Scientist: The surface this nanobody covers on BKH40_02755, a nucleoid-associated protein from Helicobacter, includes a glycine-rich loop and a neighbouring helical patch.

The target sequence is: MFDPKILQNLMGSVQEQIQNYEDEAKNKVFSTKSGGGLVEVKMNGNGEVIDITIDDELLSDKSSLQVLLISAINEANKEVENLKKESAMSKLKDFNLFT

The starting nanobody is: EVQLVESGGGLVQAGGSLRLSCAASGRTSIILAMGWFRQAPGKERTFVARILLAGGGTYYADSVKGRFTISRDNAKNTVYLQMNSLKPEDTAIYYCAAMLISSTSREYDYWGQGTQVTVSS

Folding the sequences together gives this model.
Amino acid sequence: MFDPKILQNLMGSVQEQIQNYEDEAKNKVFSTKSGGGLVEVKMNGNGEVIDITIDDELLSDKSSLQVLLISAINEANKEVENLKKESAMSKLKDFNLFT
Amino acid sequence: EVQLVESGGGLVQAGGSLRLSCAASGRTSIILAMGWFRQAPGKERTFVARILLAGGGTYYADSVKGRFTISRDNAKNTVYLQMNSLKPEDTAIYYCAAMLISSTSREYDYWGQGTQVTVSS
Repeated sequence: MFDPKILQNLMGSVQEQIQNYEDEAKNKVFSTKSGGGLVEVKMNGNGEVIDITIDDELLSDKSSLQVLLISAINEANKEVENLKKESAMSKLKDFNLFT
Repeated sequence: EVQLVESGGGLVQAGGSLRLSCAASGRTSIILAMGWFRQAPGKERTFVARILLAGGGTYYADSVKGRFTISRDNAKNTVYLQMNSLKPEDTAIYYCAAMLISSTSREYDYWGQGTQVTVSS
């Protein structure tokens, strides 16, 4: 790539793909569990917590609830990061195919 | 990893009592819960009781409620099962099991070798 106009168009295409991912990520919802399902956390692709399900057994066991929430939320954040990395790598590969 | 060792099994007359112990060793900080299962000859292994180690919350199978008590000593990484008013149908191999904080299923992640409890009539 050696033409300035071609470079500008490629940069615009990359920016558009990033924006499209961000707009769509809010609609992707997934969940993670801890403690065999005693806690379940639902999160979207932007890392927003959508819902938390807590088994009634934990409502009188603050220490176990805290441990399980931390575990499920941290796992959900790892999934968001993996999805972001995979989407970015896929978009970079598609961009290179146009060059 | 985690190792579990049961002790305290034996022969006891109906109406009697017995206390089982399960000592955990290894990476015990990752354990959410410890519990007891039992398996009678020719039958599937069934749940008895479990305790959440952080807060001490307990849960029992209906068949043992009011007769069995599960407890913990976190300083010793040990869980106990006090079995009172024993019946011949309580005869089984009793297994200790541990569930990890990170477990995504109701299955227990680590198991002991089992200890025999025999209740004579």

Numbering is sequential along each chain, with no antibody scheme. How do the two meet?

Colleague: All structures and outcomes here are computed, not measured. In CDR1, the binder's L32 rests against target G35 and L68. In CDR2, R50 forms a salt bridge with target E57, and A54 touches S63. From CDR3, I101, S103 and R106 hydrogen-bond to the target's loop backbone at G35 and G36, while M99 touches G35 and I101 meets V67.

Scientist: As a first step, is the binder replacement L32F tolerated without loss of affinity?

Colleague: Yes, and predicted affinity even improves greatly, so we keep it. Phenylalanine retains target G35 and L68 and also reaches L38 and S64, probably because its ring fills more of this largely nonpolar patch. CDR2 engages too: binder L52 meets target S64, and binder G55 and G57 form backbone hydrogen bonds to S64 and D61, respectively.

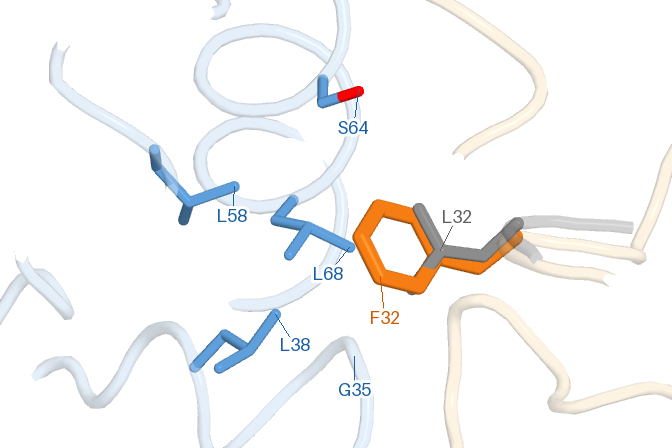
L32F with target G35, L38, L58, S64 and L68, showing the old side chain in gray, the new one in orange and target residues in blue. These views use one predicted model apiece and draw its polar contacts as dashes; the description keeps to bonds found in a majority of the models.

Scientist: Would L52G together with S103N tighten or loosen the grip on the target?

Colleague: Loosen it sharply, by prediction, so both are dropped. Binder L52 had leaned on target S64, and S103 had bonded backbone to backbone with G35 and G36. The variant has no reliable placement, so its contacts can't be read, and neither replacement can be singled out.

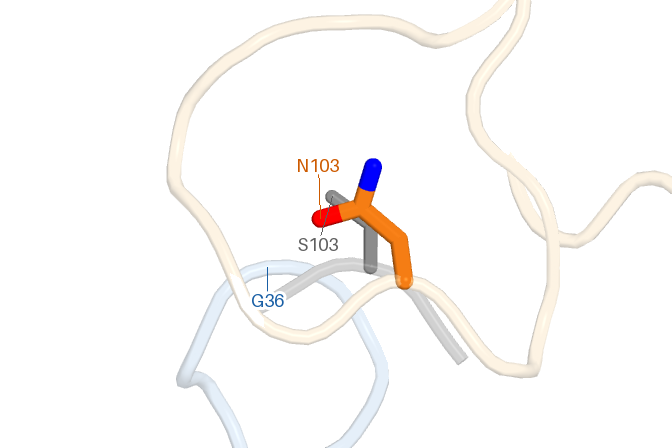
S103N with target G36.

Scientist: Compared with the best design so far, does L52V improve binding?

Colleague: No, predicted binding declines steeply, and leucine stays. Again no trustworthy arrangement of the complex emerges. Valine is shorter and branches next to the backbone, so it may fail to reach target S64 as leucine does.

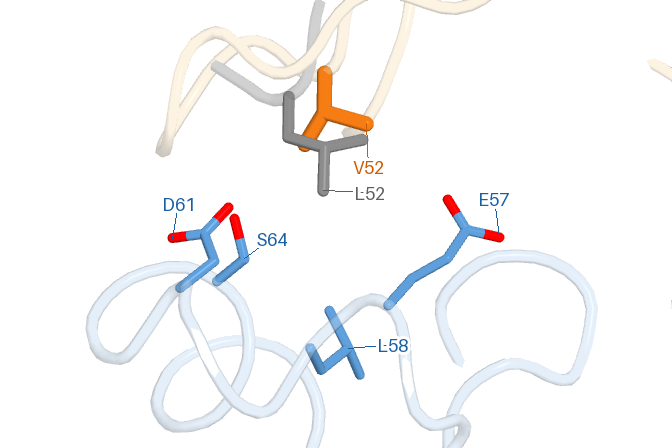
L52V with target E57, L58, D61 and S64.

Scientist: Can L52F be regarded as beneficial for engaging the target?

Colleague: Yes, it is predicted to be beneficial, and it carries forward. Where leucine touched only target S64, phenylalanine also lies against L38 and L58. Taken with the smaller residues, this suggests that position 52 needs enough hydrophobic bulk to reach those leucines.

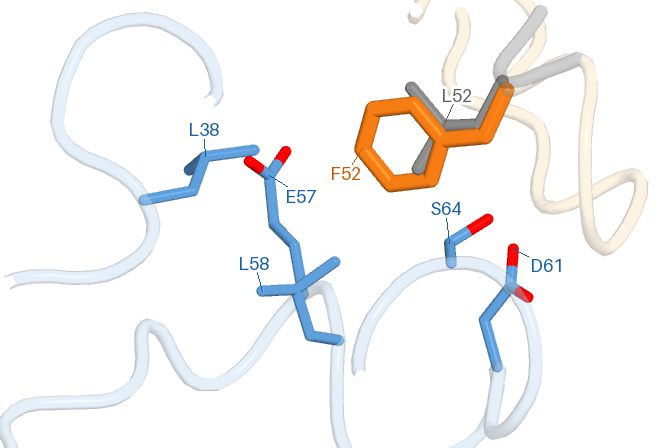
L52F with target L38, E57, L58, D61 and S64.

Scientist: Is the pair A33E and G57S tolerated without loss of affinity?

Colleague: Yes, and computed affinity rises, so both join the best design so far. Binder position 33 has no lasting target contact before or after. Serine 57 keeps glycine's backbone bond to target D61, adds a side-chain hydrogen bond and nestles against it. Binder R106 gains a bond to the G35 backbone, while M99 leaves G35 and G36. A hydroxyl suits an aspartate, making serine the likelier contributor, but the two aren't tested apart.

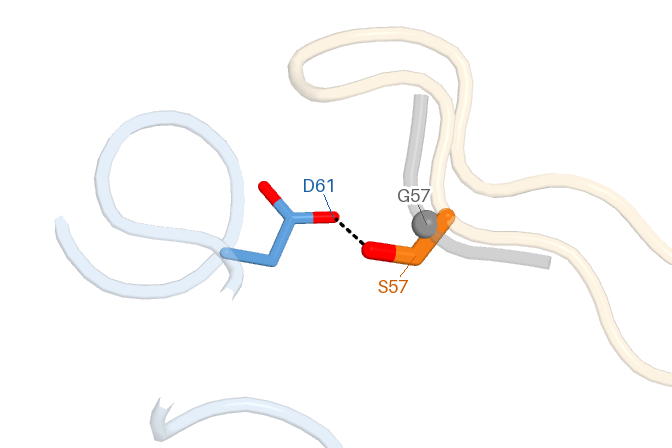
G57S with target D61.

Scientist: Would G55R tighten or loosen the grip?

Colleague: It is expected to loosen it greatly, so glycine stays. Arginine touches target D61 but gives up the backbone bond to S64. Binder F52 also loses S64, and S57 loses its backbone bond and close fit with D61. A side chain here seems to disturb the seating of CDR2.

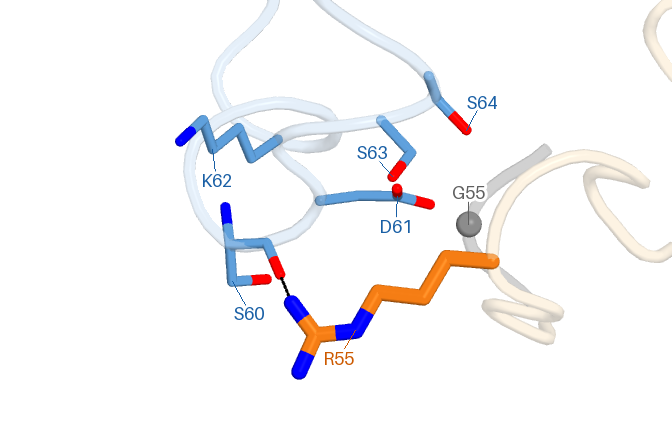
G55R with target S60, D61, K62, S63 and S64.

Scientist: Against the best design so far, does G55F bind better?

Colleague: No, modelled binding falls a long way, and it is discarded. The ring likewise trades the bond to target S64 for contact with D61. Binder F52 again leaves S64, and S57 loses its backbone bond to D61. Since a neutral residue does this too, the likely cause is bulk or the loss of glycine's backbone freedom.

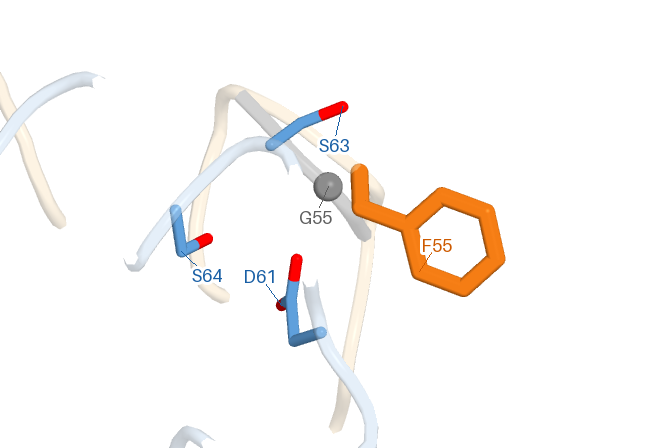
G55F with target D61, S63 and S64.

Scientist: Can F32I with R106N be considered beneficial?

Colleague: No, the pair is predicted to be detrimental and is set aside. Isoleucine keeps target S64 and L68 and adds V67, but loses G35. Asparagine bonds backbone to backbone with G36, giving up arginine's bond to G35 and its fit against G36 and L38. New contacts from binder A54, Y59 and M99 apparently don't compensate. Either replacement could be responsible.

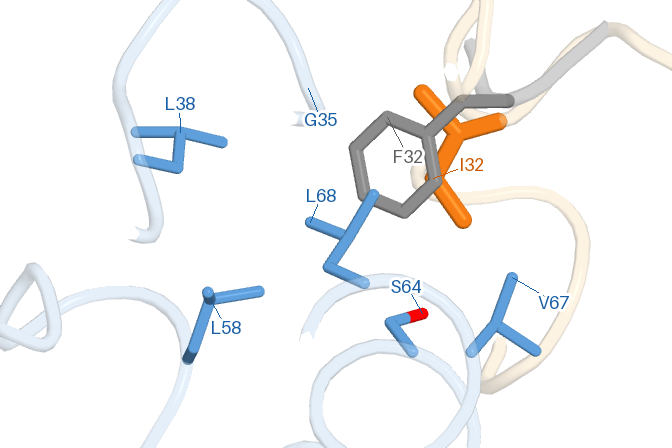
F32I with target G35, L38, L58, S64, V67 and L68.

Scientist: Is F32N tolerated without loss of affinity?

Colleague: No, predicted affinity is lost, so phenylalanine remains. Asparagine keeps target L68 but lets go of G35 and S64, even as binder Y59 picks up target E57 and R106 gains a backbone bond with G36. A small polar amide is probably a poor filler for this patch.

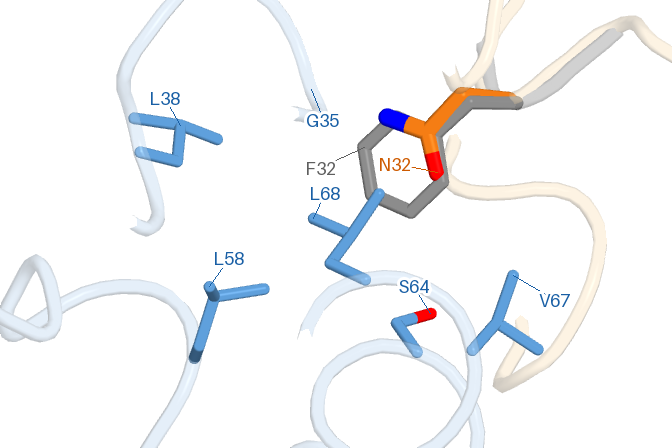
F32N with target G35, L38, L58, S64, V67 and L68.

Scientist: Would R50E tighten or loosen the grip?

Colleague: Loosen it, in the prediction, so arginine is retained. The salt bridge to target E57 gives way to negative charges sitting close together, which presumably repel. Binder Y59 gains contact with E57, while R106 loses L38.

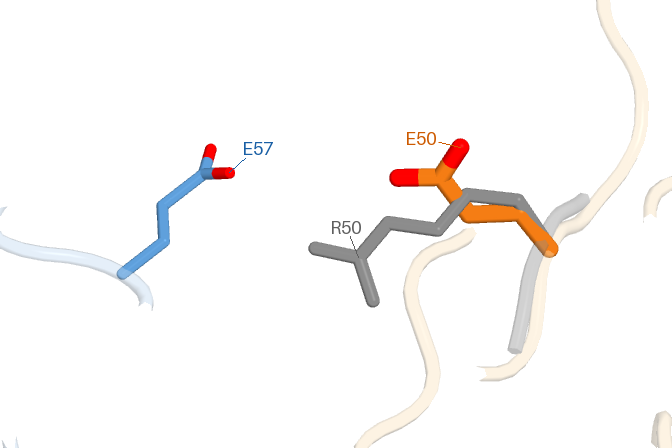
R50E with target E57.

Scientist: Does F32W with A54Y improve binding over the best design so far?

Colleague: No, computed binding is on a par, and neither is adopted. Tryptophan adds target L38 and L58 to phenylalanine's current partners. Tyrosine, in CDR2, keeps S63 and adds V67, and binder G55 gains a backbone bond to D61. There seems to be room for both rings, but the contacts don't explain why the wider coverage brings no gain.

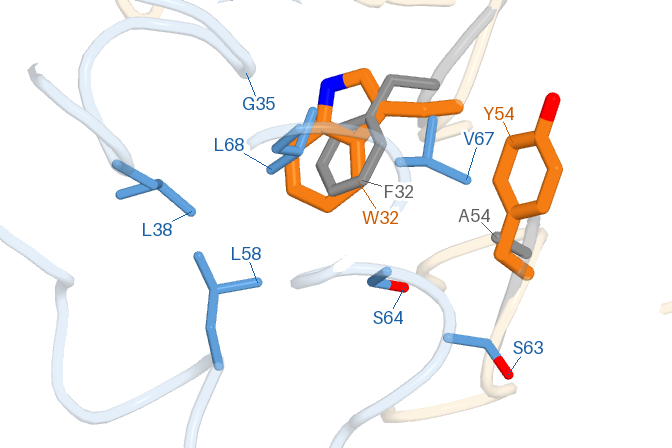
F32W and A54Y with target G35, L38, L58, S63, S64, V67 and L68.

Scientist: Can S105T, in CDR3, be regarded as beneficial?

Colleague: No, it is predicted to be inconsequential, so serine stays. Both residues only graze target G36, and the extra methyl group probably has little to press against.

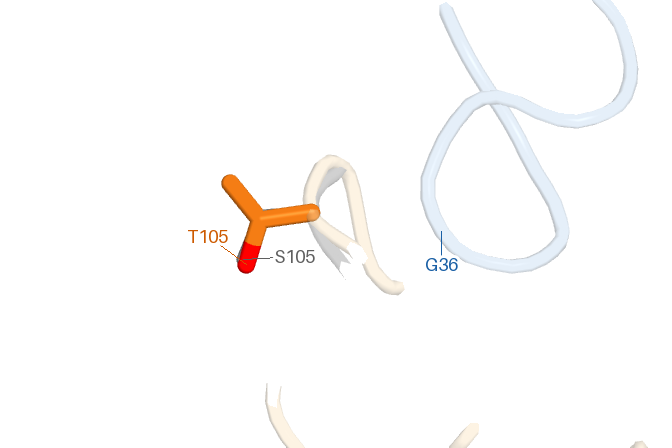
S105T with target G36.

Scientist: Are S103Q and T104K together tolerated without loss of affinity?

Colleague: Yes, with predicted affinity about unchanged, and they aren't carried forward. Glutamine preserves the backbone bonds to target G35 and G36. Lysine keeps threonine's contact with target K33, and adds hydrogen bonds to the K33 and G37 backbones and a salt bridge to E75. Binder R106 loses L38. That loss, or the cost of pinning down a flexible lysine, may offset the additions.

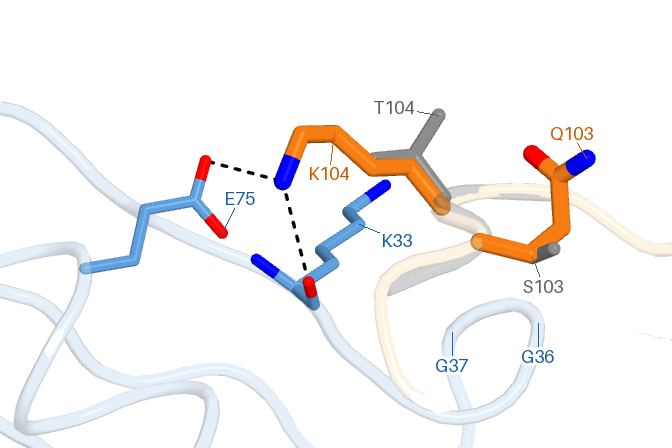
S103Q and T104K with target K33, G36, G37 and E75.

Scientist: Would G55Y tighten or loosen the grip?

Colleague: The prediction is a looser grip, so we keep glycine. Tyrosine touches target D61 in place of the backbone bond to S64. Binder S57 loses its backbone bond to D61, and R106 loses L38. The decline is milder than with arginine or phenylalanine, perhaps because F52 still reaches S64.

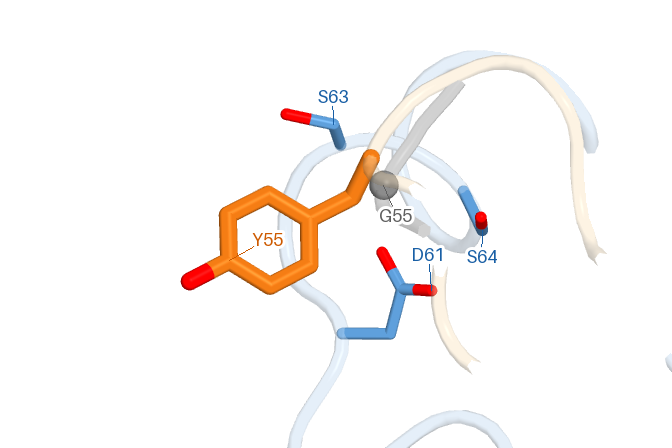
G55Y with target D61, S63 and S64.

Scientist: Relative to the best design so far, does S57E with S103P improve binding?

Colleague: No, modelled binding declines heavily, and both are rejected. The binder's new glutamate keeps the backbone bond and contact with target D61, but its side chain bonds to S60 instead, and it brings negative charge near that aspartate. Proline, lacking an amide hydrogen, keeps the backbone bond with G36 but loses the one with G35. Binder A54 gains S64, and R106 a backbone bond with G36. Either replacement could cause the decline.

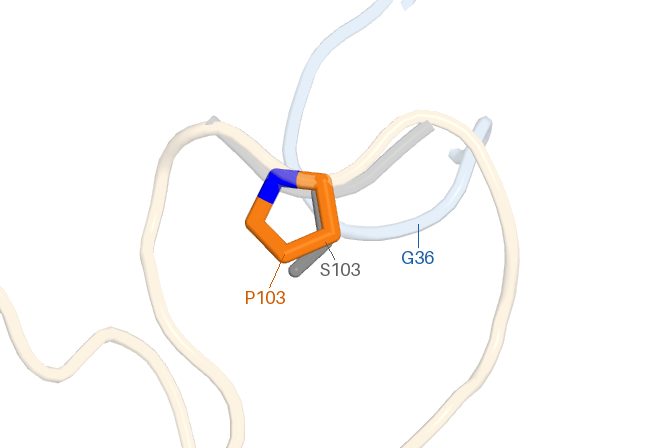
S103P with target G36.

Scientist: Can G55Y combined with S57K be regarded as beneficial?

Colleague: No, it is predicted to be strongly detrimental, and neither is kept. Tyrosine again swaps the target S64 bond for contact with D61. Lysine still touches D61, but replaces serine's hydrogen bonds to it with bonds to target S60 and the E57 backbone. Binder F52 loses L58 and S64, and R106 loses L38, though Y59 gains target E57. This fares worse than G55Y alone, so lysine appears to add harm in this setting, despite a charge opposite to D61's.

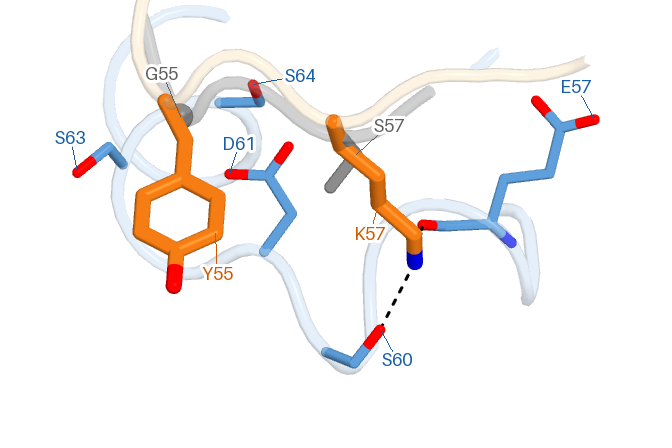
S57K and G55Y with target E57, S60, D61, S63 and S64.

Scientist: Which design comes out best overall?

Colleague: The one carrying L32F, A33E, L52F and G57S. It has a confidently modelled interface and is predicted to bind far better than the start.

Its sequence is: EVQLVESGGGLVQAGGSLRLSCAASGRTSIIFEMGWFRQAPGKERTFVARIFLAGGSTYYADSVKGRFTISRDNAKNTVYLQMNSLKPEDTAIYYCAAMLISSTSREYDYWGQGTQVTVSS

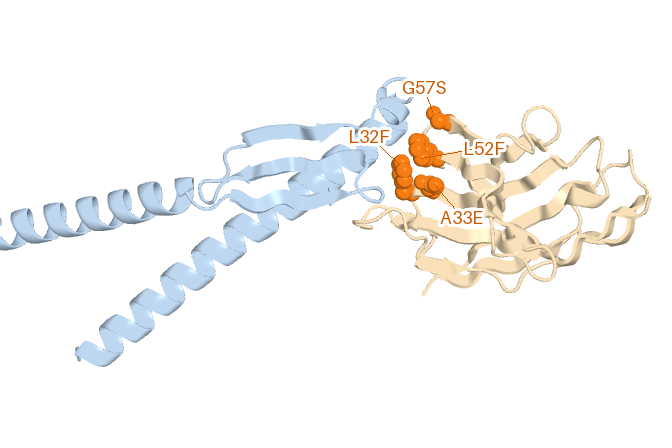
The whole final complex, with the target pale blue, the binder pale orange and side chains that differ from the start as orange spheres.

Scientist: What does this target want from a binder?

Colleague: The predictions favor aromatic bulk at binder positions 32 and 52, covering target G35, L38, L58, S64 and L68. They favor a positive charge at 50 opposite target E57, glycine at 55 for its backbone bond to S64, and a small hydrogen-bonding residue such as serine at 57 beside D61. In CDR3, I101 and S103 hold the target's glycine loop through their backbones, supported by R106.

They disfavor smaller residues at 32 or 52, a negative charge at 50 and bulky side chains at 55. Long charged residues at 57 and proline at 103 are also suspect, though they appear only in pairs. Extra contacts from binder positions 54 and 104 bring no predicted gain in the combinations tried, so preserving the fit of CDR2 and the backbone bonds to the loop appears to matter more.